User: How does a nanobody grip a site where greasy side chains lie among charged residues and exposed loop backbone? The target is a PspA-associated domain-containing protein.

Target sequence: MIVRIFGDQQYRLDDDRHGPLNELDDAVVTAVERGDQAGYRERFDALLAFVRSNGTPLADDELIGSDVLLPPDDLTFDEAGREFNGEGLVPDPADA

Starting nanobody: QVQLVESGGGLVQPGGRLRLSCAASGFTDNIRVRQWYRQSPGTERELVAAIMPRLGFTDYGDSVKGRFTISRDNAKTTVYLEMNSLKPEDTATYYCSASSNGVPYWGRGTQVTVSS

The predicted pose of the binder on its target:
Amino acid sequence: MIVRIFGDQQYRLDDDRHGPLNELDDAVVTAVERGDQAGYRERFDALLAFVRSNGTPLADDELIGSDVLLPPDDLTFDEAGREFNGEGLVPDPADA
Amino acid sequence: QVQLVESGGGLVQPGGRLRLSCAASGFTDNIRVRQWYRQSPGTERELVAAIMPRLGFTDYGDSVKGRFTISRDNAKTTVYLEMNSLKPEDTATYYCSASSNGVPYWGRGTQVTVSS
Repeated sequence: MIVRIFGDQQYRLDDDRHGPLNELDDAVVTAVERGDQAGYRERFDALLAFVRSNGTPLADDELIGSDVLLPPDDLTFDEAGREFNGEGLVPDPADA
Repeated sequence: QVQLVESGGGLVQPGGRLRLSCAASGFTDNIRVRQWYRQSPGTERELVAAIMPRLGFTDYGDSVKGRFTISRDNAKTTVYLEMNSLKPEDTATYYCSASSNGVPYWGRGTQVTVSS
């Protein structure tokens, strides 16, 4: 699975990391839906940290495209409310 | 019906400029990310640029940073690629892409040829 973080780079994650990644993504959605600004900040930071810690960086010329594209670290709570609108940014494998 | 239509390709000398356009139609959902890819003969497609149209965040492939600029006109559902300081190595077919509900869509491509 290939994940790009805007303003950073692409990462390769093992496919067995998709479940944990989706759980972190759902946690962000929940915080946004509840209006929980502090919870959003912690959970979005945790989502990006998970990708960076568990992923292997890739050069842009190695790949055709990304499976997941994530906003940059400085995404505000108000901006997140527009993007995490009832669904996460990580595709559900059953929907793929 | 979902469509992506690229335009603006052509023949240009090294150091030249071109502006590509990608018009989107038929999308019923919010398009979170719009992208430009390119492919030269004998190579795989590579990322050129990406934009989150609603937020305005941009990202670029290393080979084009500082020379190319992606932008959008949300009223026309169109993204642009301004290409400056073109090199022969930029010769490729340029494709735009968009995702809707996790499904990628691709345009037919527009040819850019940079020749001395």

Expert: It has to cover the nonpolar surface while giving partners to polar groups that lose their water. All structures and outcomes here are computed, and none comes from an experiment. Numbering is sequential along each chain, without an antibody scheme. Substitutions are always in the binder, and each trial is compared with the reference, the best design so far.

User: Take T58L+D59W, in CDR2. T58 grazes target F6, while D59 rests on F6, salt-bridges target R4 and hydrogen-bonds to the backbone of target G7. What happens?

Expert: The pair comes out behind in the prediction, with no reliable placement on the target. Losing the aspartate's polar contacts is a plausible cause, though L58 may contribute.

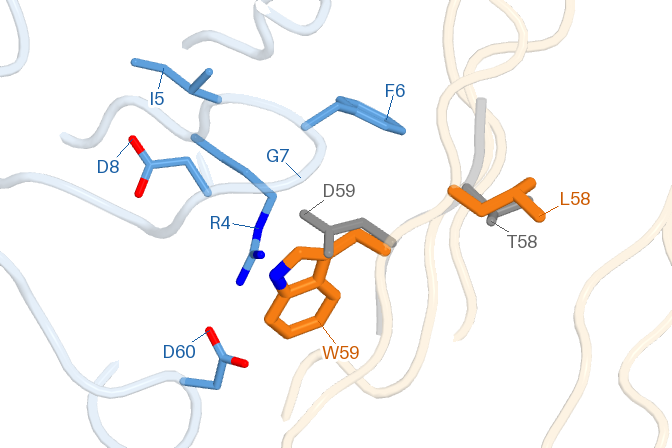
T58L+D59W is laid onto the earlier pose near target R4, F6 and G7, with old side chains gray, new ones orange and target residues blue. In every panel, a dashed line is a polar contact in that particular model; only those that persist from model to model count as bonds in the text.

User: What about L55T? This CDR2 leucine lies against E79 and E83 on a target helix.

Expert: Predicted affinity is about the same, so the reference stays. T55 keeps both contacts and hydrogen-bonds to E83, perhaps offsetting the lost nonpolar surface.

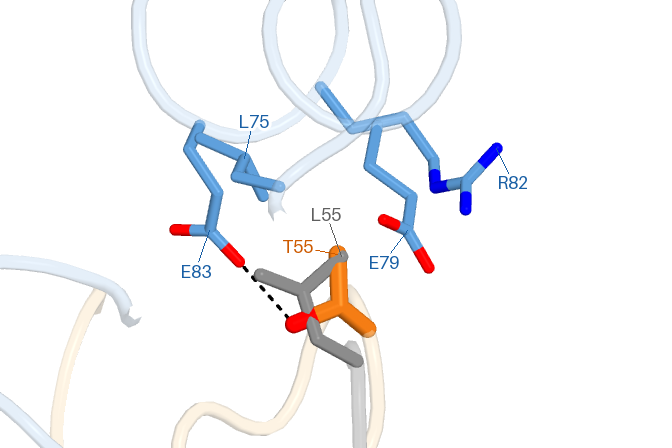
L55T is shown beside target E79 and E83.

User: And N30R+D59W? N30, in CDR1, only brushes target E83, and D59 engages target R4, F6 and G7.

Expert: The predicted effect is negative, and the binding arrangement is uncertain. Two setbacks now share W59, which casts suspicion on that bulky ring without isolating it.

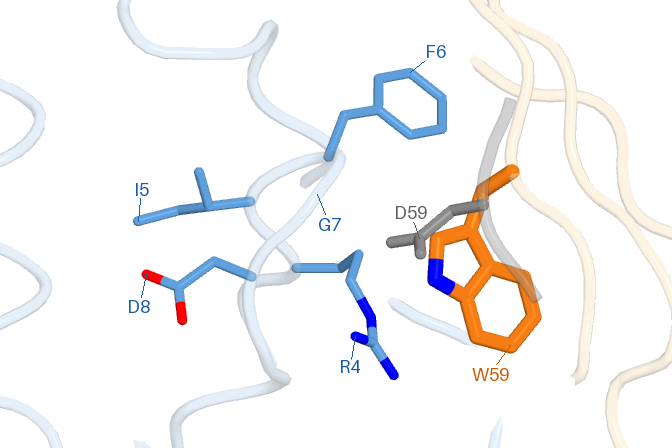
D59W appears with target R4, F6 and G7.

User: R54S+T58F changes CDR2, where R54 hydrogen-bonds to the backbone of target R82 and T58 skims target F6. How does it fare?

Expert: It is inferior by the score. Without a dependable model of the complex, the lost bond and the added bulk both remain possible causes.

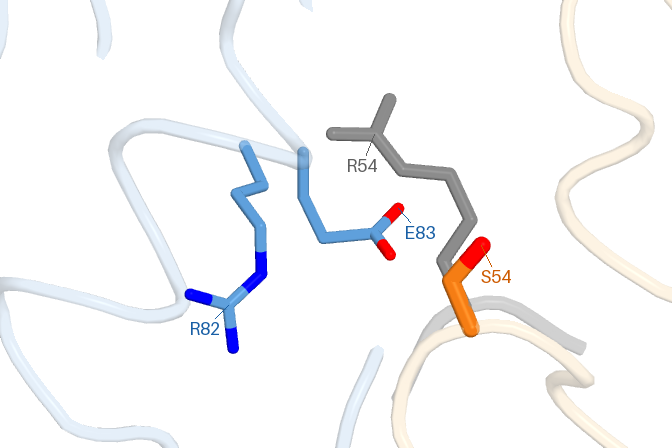
R54S is drawn near target R82 and E83.

User: In CDR3, S99 has no lasting target contact. What does S99N do?

Expert: It comes out level in the prediction and is not kept. N99 reaches target S66 and L69, but apparently too lightly to matter.

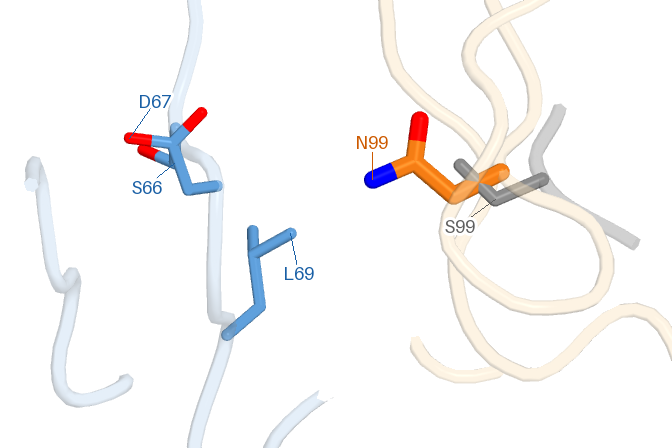
S99N sits near target S66 and L69.

User: How about R54S+D59Y? R54 bonds to the backbone of target R82, and D59 meets target R4, F6 and G7.

Expert: This is expected to reduce affinity. No trustworthy pose emerges, so I can only infer that removing one or both polar anchors is costly.

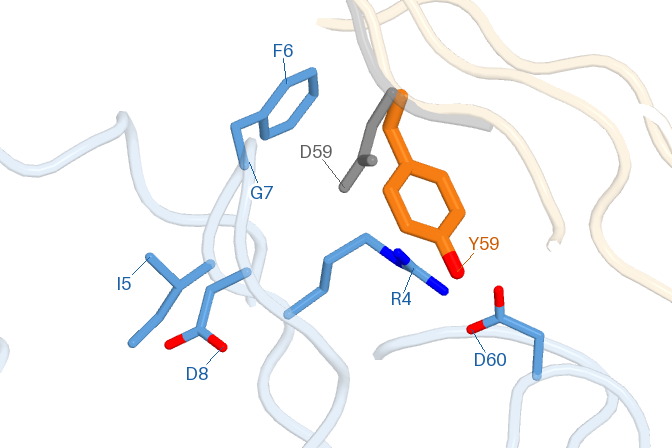
D59Y is overlaid on the earlier pose beside target R4, F6 and G7.

User: Consider A50S+L55I, in CDR2. A50 touches target F6, and L55 touches target E79 and E83.

Expert: Predicted affinity is lower, and the new contacts are unresolved. A hydroxyl may suit the phenyl ring poorly, or isoleucine may fit the helix badly.

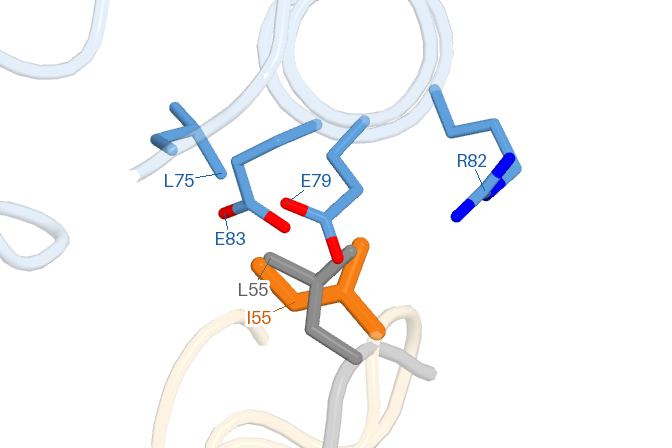
L55I is shown with target E79 and E83.

User: What of R32H+G102S? In CDR1, R32 salt-bridges target E87, bonds to the target backbone at E83 and G88, and leans on target L89. G102, in CDR3, has no steady partner.

Expert: The pair comes out ahead in the prediction and becomes the reference. H32 hydrogen-bonds to E83 and keeps L89, while S102 meets target P91, although binder V33 loses target F6. The compact histidine, the added proline contact or both may be responsible.

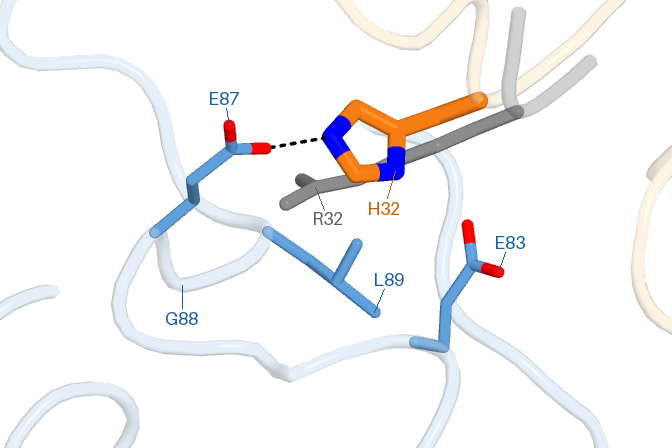
R32H appears among target E83, E87 and L89.

User: And L55T+S100T? L55 now lies against target L75, E79 and E83, while S100 in CDR3 makes no persistent contact.

Expert: The predicted effect is positive, and both are carried forward. T55 touches target E79, R82 and E83, bonding to E83 through its side chain and backbone. Binder R54 gains a salt bridge to E83, while H32 loses its bond there. Polar pairing along the helix may help, but L55T alone was neutral earlier, so the changed background or T100, despite its lack of contacts, may matter.

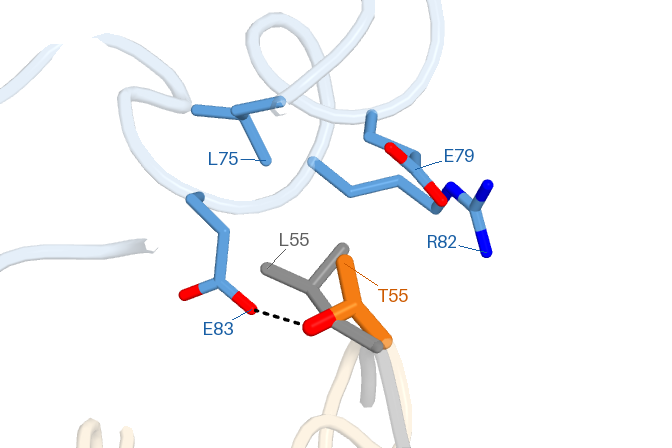
L55T is drawn against target E79, R82 and E83.

User: What follows from F57I+S99N? F57, in CDR2, covers target P72, L75 and E79, and S99 now grazes target L69.

Expert: Predicted affinity is higher, making this the reference. I57 retains only P72, and binder D59 loses its salt bridge, but N99 settles on L69 and hydrogen-bonds to the backbone of target S66. That bond is an appealing explanation, although S99N alone made no difference earlier and I57 may share the credit.

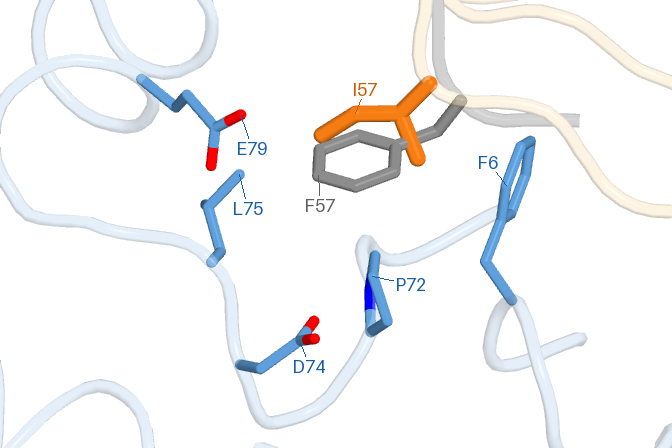
F57I is shown near target P72, L75 and E79.

User: Take R54V+P104S. R54 lies along target R82 and bonds to its backbone, while P104 in CDR3 brushes target S66.

Expert: The variant is inferior by the score. V54 still touches R82, but its side chain cannot hydrogen-bond, and S104 has no stable contact. The missing bond or a loop loosened by losing proline could explain it.

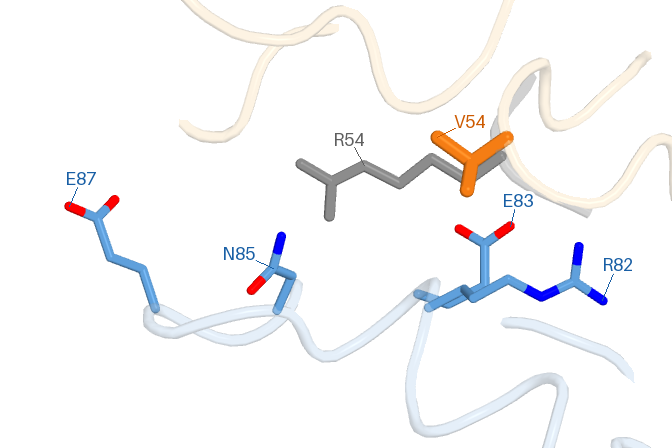
R54V appears beside target R82 and E83.

User: How does T58V+N99L compare? T58 skims target F6, and N99 holds target L69 and the S66 backbone.

Expert: It comes out far behind in the prediction. V58 skims F6 as before, whereas L99 loses the bond and scarcely reaches L69. This suggests position 99 is the larger problem: a greasy neighbour does not necessarily call for a greasy side chain.

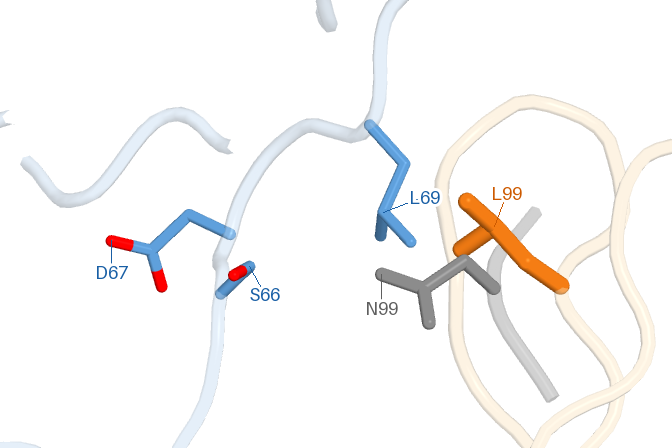
N99L is drawn with target S66 and L69.

User: And D59Y+N101I? D59 touches target F6 and bonds to the G7 backbone, while N101 in CDR3 hydrogen-bonds to target E87.

Expert: Predicted affinity is much lower. Y59 rests on F6 and G7 without the bond, and I101 only grazes the target loop from E87 to P91. Both give up a hydrogen bond, and the added nonpolar surface probably fails to compensate.

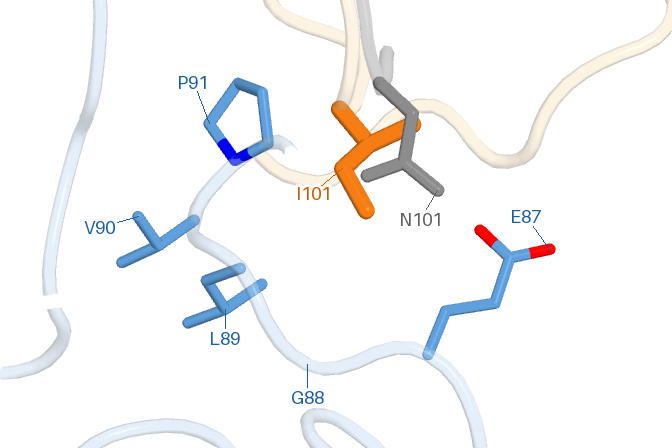
N101I lies beside the target loop from E87 to P91.

User: V103, in CDR3, has no regular contact with the target. What does V103G do?

Expert: It is expected to enhance affinity and joins the reference. G103 makes no steady contact either, so direct contacts do not explain the gain. Elsewhere, binder R54 trades target R82 for a salt bridge with target E83, and I57 reaches target F6. Glycine may let the loop settle differently.

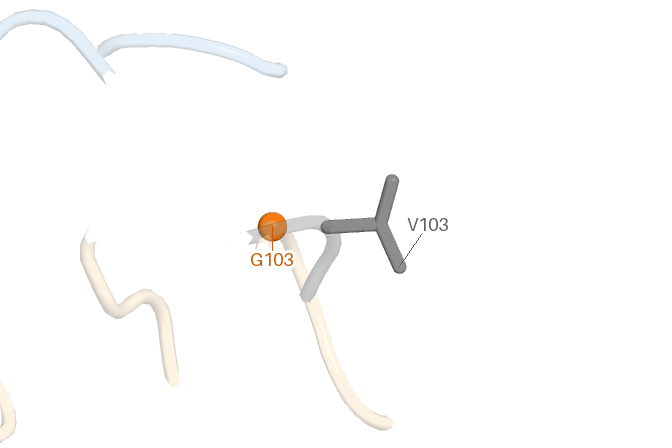
V103G is shown with no target residue close enough to draw.

User: What about V33F+N99E? V33, in CDR1, sits on target F6 and L69, and N99 engages target S66 and L69.

Expert: The predicted effect is strongly negative. F33 adds contacts with target L70 and L89, while E99 keeps L69 but loses the backbone bond. Glutamate lacks asparagine's hydrogen-bond donor and brings negative charge to an acidic target, which may be costly. The larger ring may also shift CDR2, where binder M52 and R54 lose contacts.

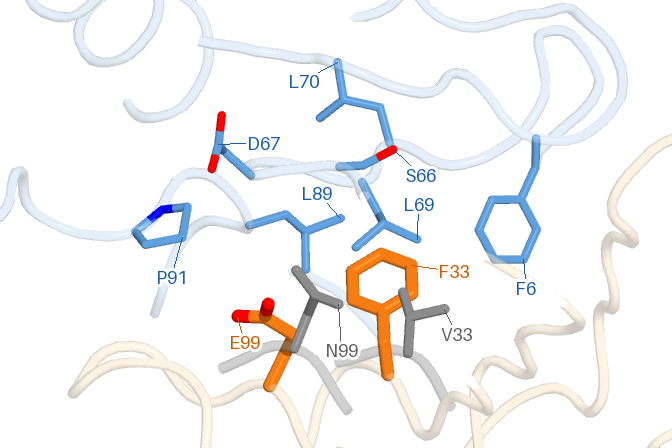
V33F+N99E appears among target F6, S66, L69 and L89.

User: And R54G+N99I? R54 grips target E83 through packing, a salt bridge and a bond to its backbone. N99 still holds target S66 and L69.

Expert: This is expected to reduce affinity greatly. G54 hardly reaches the helix, and I99 keeps L69 without the S66 bond. Binder D59 regains its salt bridge and N101 switches from target E87 to D92, but these apparently cannot offset the lost anchors.

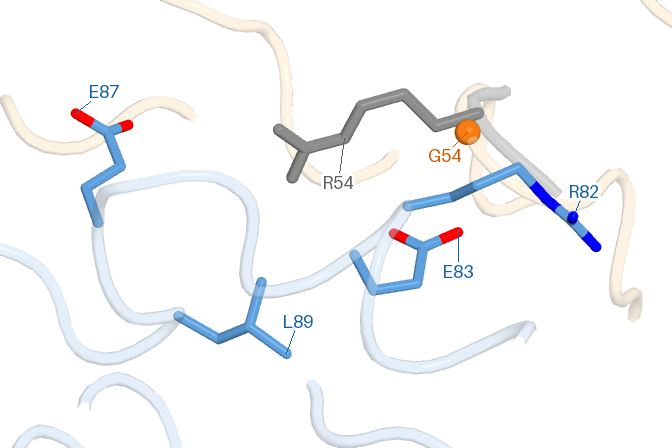
R54G is drawn near target R82 and E83.

User: Which design is best overall?

Expert: The one carrying R32H+L55T+F57I+S99N+S100T+G102S+V103G. It is far superior to the start by the score, and its interface is modelled with confidence.

Final sequence: QVQLVESGGGLVQPGGRLRLSCAASGFTDNIHVRQWYRQSPGTERELVAAIMPRTGITDYGDSVKGRFTISRDNAKTTVYLEMNSLKPEDTATYYCSANTNSGPYWGRGTQVTVSS

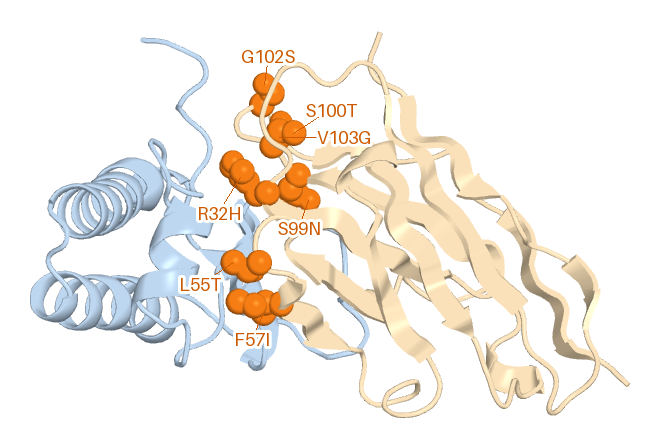
The whole final complex shows the target in pale blue and the binder in pale orange, with side chains that differ from the start as orange spheres.

User: What does this target want from a binder?

Expert: The predictions favor small or medium nonpolar side chains at binder V33, A50, M52 and I57, together covering target F6 and the stretch from L69 to P72.

Around that patch they favor polar partners. Binder R54 and T55 offer a positive charge and a hydroxyl to target E83, while binder N30, H32 and N101 hydrogen-bond to target E87. The short side chains of binder D59 and N99 reach the target backbone at G7 and S66. Glycine is preferred to valine at binder position 103, even without a direct contact.

They argue against aromatics at 59, removing the arginine at 54, and replacing N99 with leucine, isoleucine or glutamate. Each warning rests on paired substitutions, but together they suggest keeping a well-placed hydrogen bond rather than trading it for nonpolar bulk.